# Fitting a Helical Minibinder to a Copper-Binding Protein

The binder in this study covers a patch formed by two helices, and the short loop between them, on a four-helix bundle copper-binding protein from Halomicrobium. Isoleucines, an alanine, a proline and a methionine make up the nonpolar part of the patch, with acidic residues and glutamines alongside. Every structure and every effect on binding described here is computed, not measured.

Target sequence: MSQNFQSTSGQMQGTGGQMSQTGGQQMGGQGMRFSEIETPQMREMTQTIHRAAMTCEWCADQCIQEADPMMIECIQMCEDVSELAEVAETFVPRQSRFERSVLQTLQQAMQACAQECGRHSHAHCQECAEELHRATDAIQQYLSMGQQGQSMQQGQMQGSGMQGGMQMMSR

Starting binder, 72 residues: MSEREKIRLLAKIYKERRKKQREALYRLYEDSEKNGISFEELRRLFREALEIVKREFYAKYGERIDEILYED

A model of the two together, with the target as the first chain:
Amino acid sequence: MSQNFQSTSGQMQGTGGQMSQTGGQQMGGQGMRFSEIETPQMREMTQTIHRAAMTCEWCADQCIQEADPMMIECIQMCEDVSELAEVAETFVPRQSRFERSVLQTLQQAMQACAQECGRHSHAHCQECAEELHRATDAIQQYLSMGQQGQSMQQGQMQGSGMQGGMQMMSR
Amino acid sequence: MSEREKIRLLAKIYKERRKKQREALYRLYEDSEKNGISFEELRRLFREALEIVKREFYAKYGERIDEILYED
Repeated sequence: MSQNFQSTSGQMQGTGGQMSQTGGQQMGGQGMRFSEIETPQMREMTQTIHRAAMTCEWCADQCIQEADPMMIECIQMCEDVSELAEVAETFVPRQSRFERSVLQTLQQAMQACAQECGRHSHAHCQECAEELHRATDAIQQYLSMGQQGQSMQQGQMQGSGMQGGMQMMSR
Repeated sequence: MSEREKIRLLAKIYKERRKKQREALYRLYEDSEKNGISFEELRRLFREALEIVKREFYAKYGERIDEILYED
């Protein structure tokens, strides 16, 4: 299993625009590989967001089929979360300049959705709220690491990277 | 057509059914607040709306769904 994504062989430099320079790309092994972009935190967050979105889709469908008017807000918020999650799953791997804004908006929607779902005793609502809390935590962890992991103005060359320097534990 | 492509197409089509059902329920809910419809009557209207949307959805997309499922 690929356990740590620090396969950093020291190379990179915050030369911004790396992805734009080789747009056409197919020069074979010259471009950056996705495994070098996908950190463990990005992977964990993305997987958790995806699971929460699937659970919200399921929960919204269950709420719809119950035909219970008290579930209207839950349906609406679950669908909002699912749509925002779909956007986030597209922006994160591209490292879009809007990635942070979308993730913060998704986090707010997930928190509101979890609060609404938590008001109902249906098992699907409780399960959805639990997955949303996990995803909210994963987003927060990812966003915090991104702020502290930006080291492009320091060391650059090194290759030693600062993997643990900021967050410490490996794995 | 590959299995992954079939799943992707079906997902888009069924997302439309869910959207139509959701919109119908929202409209009924809004109308119920304006017209004072009881909770029990609104629940009955919800069930009817879900069935109507389901029928209209399959009338519109049923053949396309069958083609995607059985294209081999």

On the binder's first helix, Gln21 and Leu25 rest against target Ile64, while Tyr26 and Tyr29 meet target Ile72. Lys15, Arg18 and Arg22 on the same helix form salt bridges with target glutamates. The second helix sets Phe39, Leu42, Arg43, Phe46 and Arg47 around the target stretch from Ala67 to Met70, and places Leu50 on target Ile64.

Each variant is made from, and compared with, the best design so far, called the template. Edited residues always belong to the binder.

## Variant 1: Arg43Tyr

Given Arg43Tyr, binding is expected to diminish. Arg43 forms a salt bridge with Asp68 in the target's loop, and the tyrosine variant has no reliable placement on the target. A neutral ring cannot reproduce that charge pairing, and its bulk may also fit poorly. The starting design remains the template.

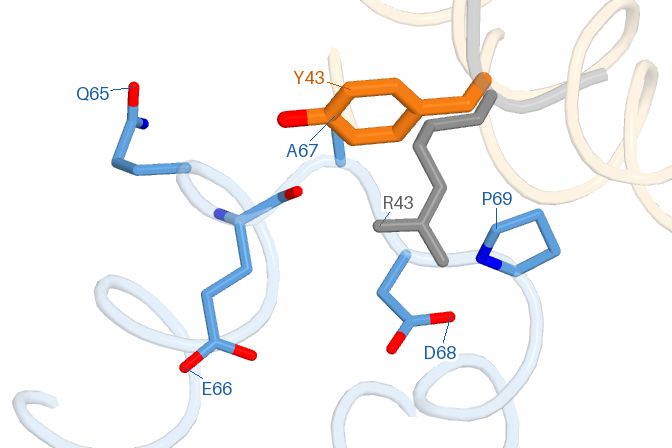
Arg43Tyr is overlaid on the earlier pose, with the old side chain in gray, the new one in orange and target residues Gln65 through Pro69 in blue. Dashes in these pictures mark polar contacts in a single prediction; the text goes by what most predictions agree on, which may be fewer bonds.

## Variant 2: Tyr29Val/Phe39Asp

Consider Tyr29Val/Phe39Asp, which is predicted to hurt binding. In the template, Tyr29 covers target Ile72, and Phe39 lies against target Pro69 and Met70. The variant's bound arrangement is uncertain. Valine has less reach and aspartate brings charge to a nonpolar contact, so either edit could be responsible. Neither is kept.

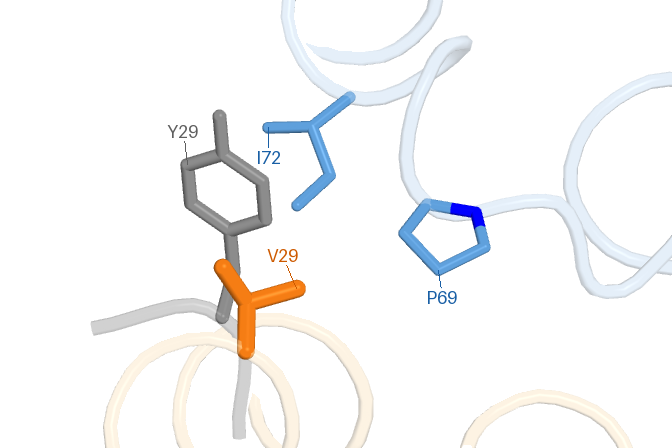
Tyr29Val is shown beside target Pro69 and Ile72.

## Variant 3: Phe39Tyr

The binder bearing Phe39Tyr outperforms the template in predicted binding. The ring still lies against target Pro69 and Met70, and the residue now also forms a hydrogen bond with target Asp68. Tyrosine's hydroxyl probably suits this meeting of nonpolar and acidic surface. Although binder Lys15 loses its salt bridge to target Glu86 and binder Arg47 leaves target Ala67, this variant becomes the template.

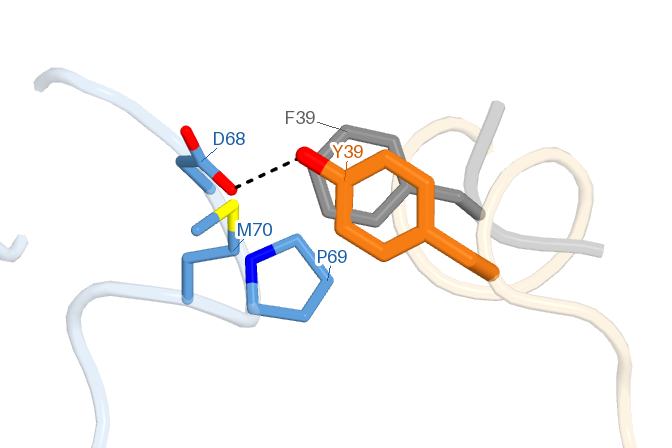
Phe39Tyr is shown with target Asp68, Pro69 and Met70.

## Variant 4: Arg22Ile/Leu50Met

Arg22Ile/Leu50Met is a large predicted loss for binding. Arg22 lies along target Ile75 and pairs with target Glu79, while Leu50 touches target Ile64, Gln65 and Ala67. Isoleucine cannot form the salt bridge, and methionine reshapes a nonpolar contact. No dependable complex emerges to show which change matters, and both are discarded.

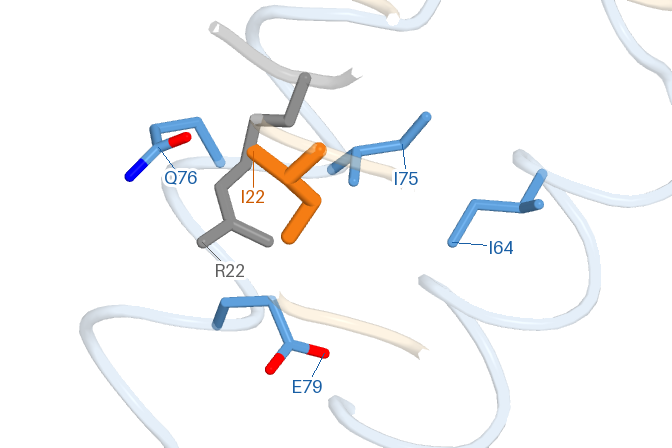
Arg22Ile is shown among target Ile64, Ile75, Gln76 and Glu79.

## Variant 5: Leu25Phe/Leu50Ile

With Leu25Phe/Leu50Ile, the modelled complex seems more loosely bound. Phe25 keeps leucine's contact with target Ile64 and extends to Ile75. Ile50 also stays on target Ile64 but gives up Gln65 and Ala67. The larger ring or the differently branched isoleucine may fit this shared site less well. The template stands.

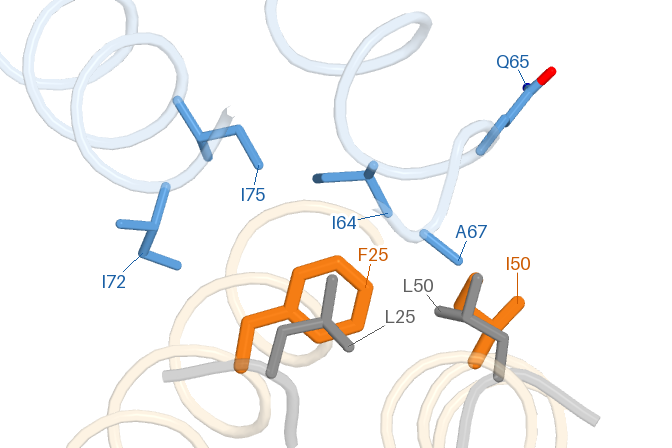
Leu25Phe/Leu50Ile is shown with target Ile64, Gln65, Ala67, Ile72 and Ile75.

## Variant 6: Tyr29Phe/Arg43Phe

Given Tyr29Phe/Arg43Phe, binding is expected to diminish sharply. In the current template, Tyr29 touches target Ile72, and Arg43 leans on target Asp68 and Pro69. The variant cannot be placed with confidence and is dropped. The result echoes Arg43Tyr, suggesting that a ring is unwelcome beside the loop, although removing the Tyr29 hydroxyl may contribute.

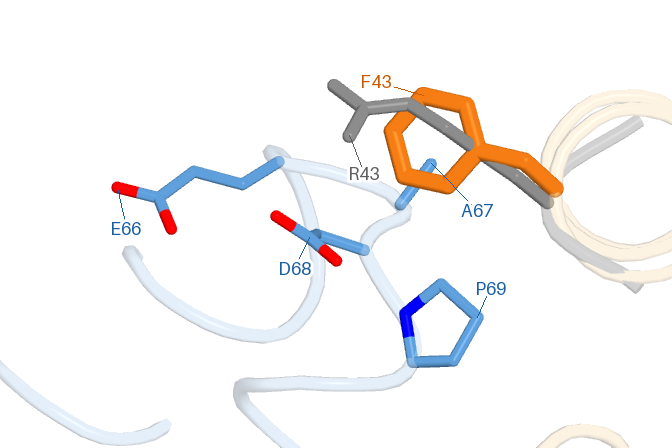
Arg43Phe is overlaid on the earlier pose beside target Glu66 through Pro69.

## Variant 7: Arg43Gly

Take Arg43Gly next, which is predicted to hurt binding severely. Glycine removes the side chain that lies against target Asp68 and Pro69, and the binder's position becomes uncertain. Because glycine also tends to destabilize helices, the cost may reflect both lost contact and a less stable second helix. The edit is not kept.

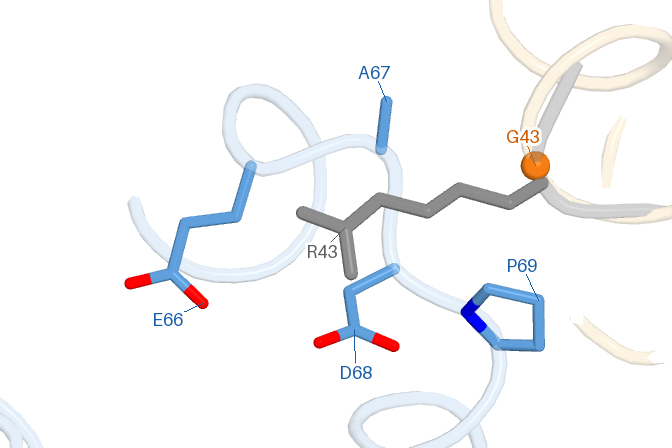
Arg43Gly is superimposed on the earlier pose near target Glu66 through Pro69.

## Variant 8: Tyr39Asn

The binder bearing Tyr39Asn falls far short of the template in predicted binding. Tyr39 hydrogen-bonds to target Asp68 and covers Pro69 and Met70, whereas the variant yields no trustworthy contacts. Asparagine can form hydrogen bonds but lacks the ring's reach and broad surface, which this site appears to need. Tyrosine stays.

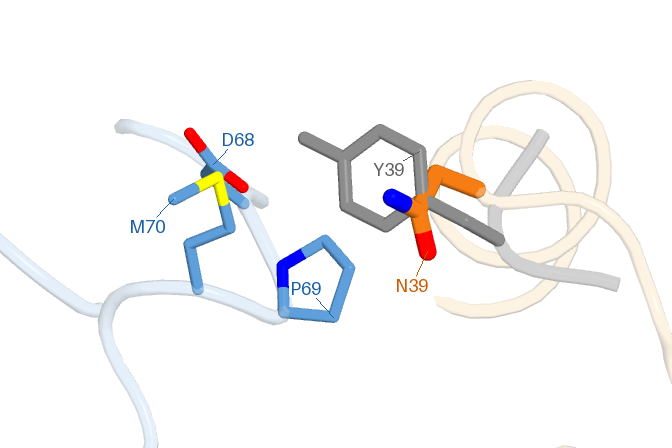
Tyr39Asn is shown beside target Asp68, Pro69 and Met70.

## Variant 9: Tyr26Arg/Arg43His

Tyr26Arg/Arg43His is a heavy loss for computed binding. Tyr26 spans target Ile72, Ile75 and Gln76, a largely nonpolar surface that may suit a charged arginine poorly. Histidine puts another ring where Arg43 meets target Asp68 and Pro69. The new interface is unresolved, so both explanations remain open, and the pair is set aside.

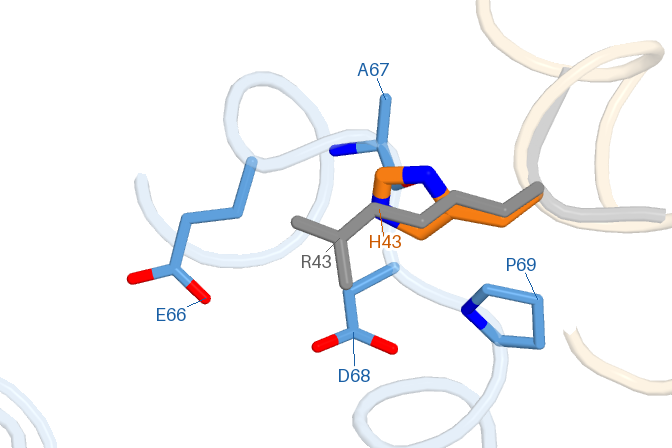
Arg43His is overlaid on the earlier pose with target Glu66 through Pro69.

## Variant 10: Tyr39Asn/Phe46Tyr

With Tyr39Asn/Phe46Tyr, the predicted complex seems far more loosely bound. Tyr39 again loses its ring, while Phe46, nestled against target Ala67, Asp68, Pro69 and Ile72, acquires a hydroxyl. No clear binding geometry results. Since Tyr39Asn alone is already very costly, this variant says little about Phe46Tyr. The template is unchanged.

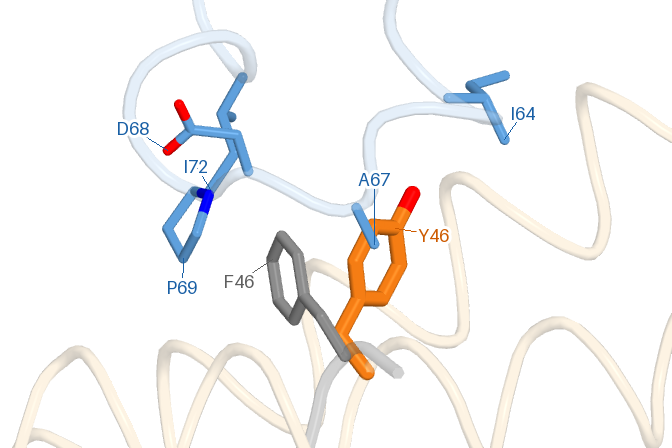
Phe46Tyr is shown among target Ile64, Ala67, Asp68, Pro69 and Ile72.

## Variant 11: Glu30Asp/Leu50Val

Given Glu30Asp/Leu50Val, binding is expected to be essentially unaltered. Neither acid at binder position 30 contacts the target consistently. Val50 retains target Ile64 but releases Gln65 and Ala67, and binder Lys15 regains its salt bridge with target Glu86. Leucine's wider reach therefore seems dispensable here. With no clear gain, the template stays.

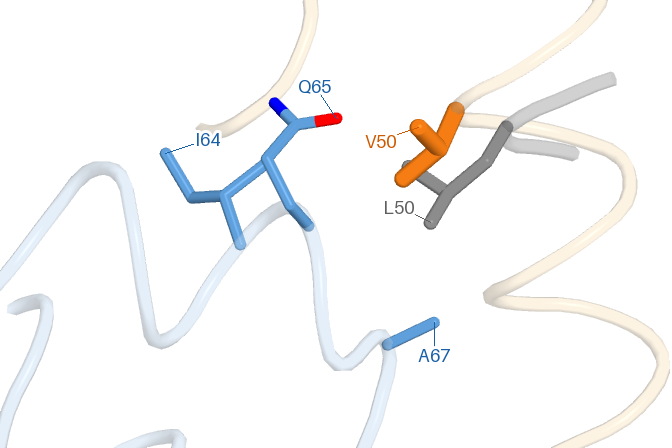
Leu50Val is shown with target Ile64, Gln65 and Ala67.

## Variant 12: Leu42Asp/Arg43Lys

Now consider Leu42Asp/Arg43Lys, which hurts predicted binding. Both positions still touch target Pro69, but Lys43 lacks arginine's contact with target Asp68, and binder Gln21 loses a hydrogen bond to target Gln65. Aspartate may also pay a price for shedding water against a nonpolar proline. These effects cannot be separated, and neither edit is retained.

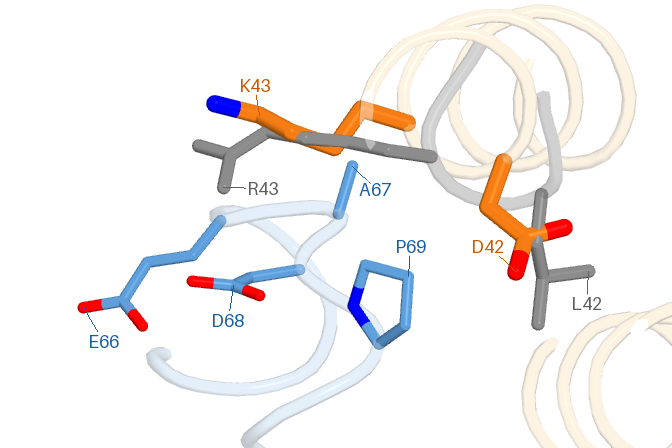
Leu42Asp/Arg43Lys is shown beside target Glu66 through Pro69.

## Variant 13: Tyr29His/Arg43Gln

The binder bearing Tyr29His/Arg43Gln is predicted to outperform the template. His29 preserves tyrosine's contact with target Ile72, and Gln43 keeps target Pro69 while releasing Asp68. Glutamine is flexible and favors helices, which may explain why it is tolerated. The contacts do not explain the gain, however, and neither edit can be credited alone. Both enter the template.

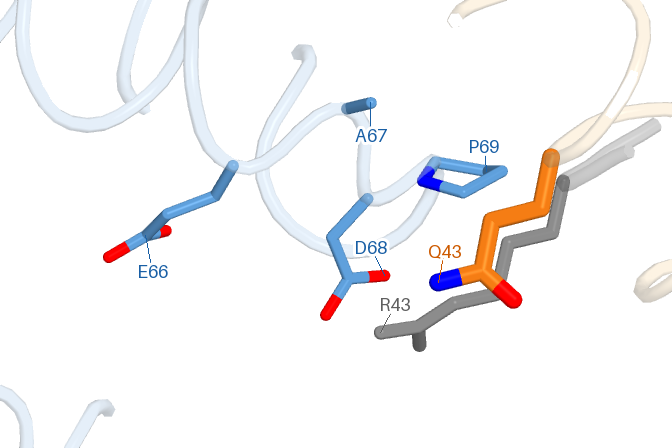
Arg43Gln is shown with target Glu66 through Pro69.

## Variant 14: Ile7Asp

Ile7Asp is a predicted gain for binding. Position 7, early in the binder's first helix, has no persistent contact with the target before or after the edit. An indirect effect on the helix or its charge is possible, but the contacts offer no explanation. Asp7 is carried forward.

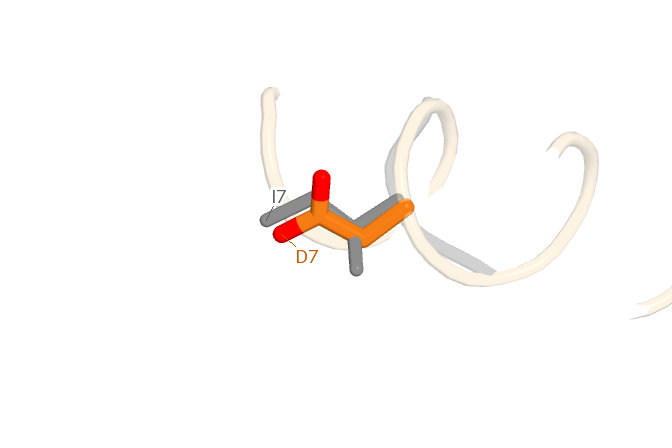
Ile7Asp is shown with the old binder overlaid on the new pose and no target residue near enough to draw.

## Variant 15: Phe46Met/Leu50Val

With Phe46Met/Leu50Val, the modelled complex seems more tightly bound. Met46 keeps target Ala67, Pro69 and Ile72 but leaves Asp68, and Val50 again touches only target Ile64. Meanwhile, binder Arg17 and Arg18 gain salt bridges with target Asp61 and Glu57, respectively, and binder Gln21 settles against target Ile64.

Smaller side chains on the binder's second helix may let the first seat more closely. Leu50Val appeared earlier in a neutral pair, but on another template, so the credit cannot go to methionine alone. Both edits join the template.

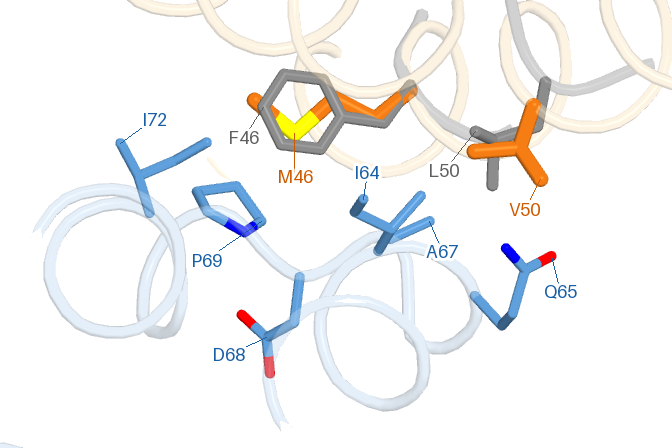
Phe46Met/Leu50Val is shown with target Ile64, Gln65, Ala67, Asp68, Pro69 and Ile72.

## Variant 16: Arg22Ala/Tyr26Phe

Given Arg22Ala/Tyr26Phe, binding is expected to stay about the same. Ala22 still touches target Glu79 but loses the salt bridge and the packing against Ile64 and Ile75. Phe26 keeps target Ile75 and Gln76 while leaving Ile72. Elsewhere, binder Lys15 pairs with target Glu86, and binder Arg18 trades its salt bridge to target Glu57 for packing against Glu57 and Glu79. These shifts may offset the losses. The edits are not adopted.

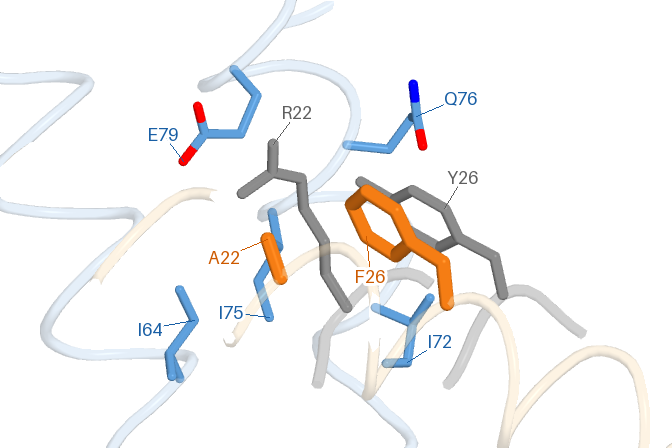
Arg22Ala/Tyr26Phe is shown among target Ile64, Ile72, Ile75, Gln76 and Glu79.

## Variant 17: Lys54Arg

Consider Lys54Arg, which leaves predicted binding essentially unchanged. Lys54, on the second helix, only grazes target Gln65, whereas arginine forms a hydrogen bond with it. Such a bond at the edge of an interface may add little because water competes for both partners. The template keeps lysine.

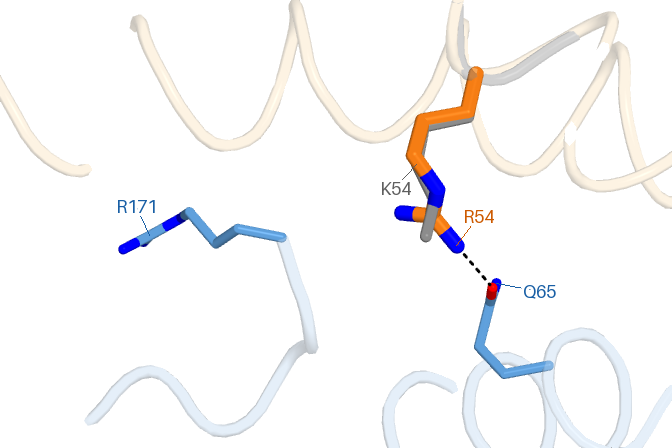
Lys54Arg is shown near target Gln65 and Arg171, with the old binder overlaid on the new pose.

## The resulting design

The best design is variant 15, which carries Ile7Asp/Tyr29His/Phe39Tyr/Arg43Gln/Phe46Met/Leu50Val. Its predicted binding is far better than that of the starting binder, and its interface is modelled with confidence.

Final sequence: MSEREKDRLLAKIYKERRKKQREALYRLHEDSEKNGISYEELQRLMREAVEIVKREFYAKYGERIDEILYED

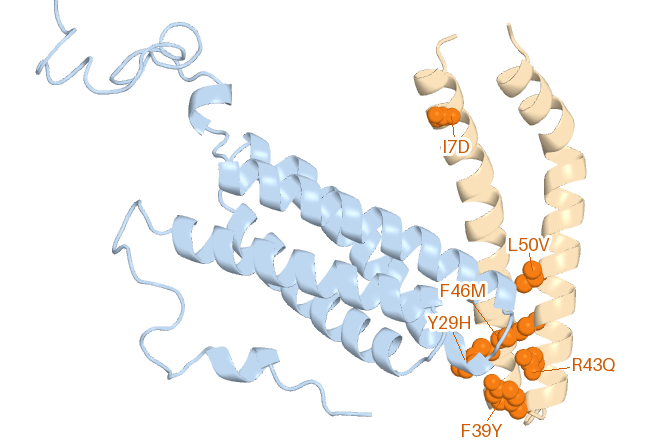
The whole final complex is shown with the target in pale blue, the binder in pale orange and the side chains that differ from the start as orange spheres.

## What this target wants from a binder

The predictions favor uncharged packing over the target's nonpolar center. Binder Leu25 and Val50 cover target Ile64, binder Tyr26 and His29 cover target Ile72, and binder Leu42 and Met46 meet target Pro69. More bulk is not necessarily helpful, since the smaller methionine and valine at binder positions 46 and 50 are favored as a pair.

Near the target's loop, the clearest preference is for tyrosine at binder position 39, where it packs against target Pro69 and hydrogen-bonds to Asp68 and the Met70 backbone. Binder position 43 accommodates flexible, polar arginine or, together with His29, glutamine. Around the center, the favored design pairs binder Arg17, Arg18 and Arg22 with target Asp61, Glu57 and Glu79, although the last pairing appears replaceable. Binder Gln21 adds a hydrogen bond to target Gln65, and aspartate is preferred to isoleucine at binder position 7, away from the interface.

On the binder, the predictions argue against asparagine at position 39 and glycine or tyrosine at 43. Less certainly, because the evidence comes from paired edits, they also discourage other rings at 43 and charged side chains at the packing positions 26, 39 and 42.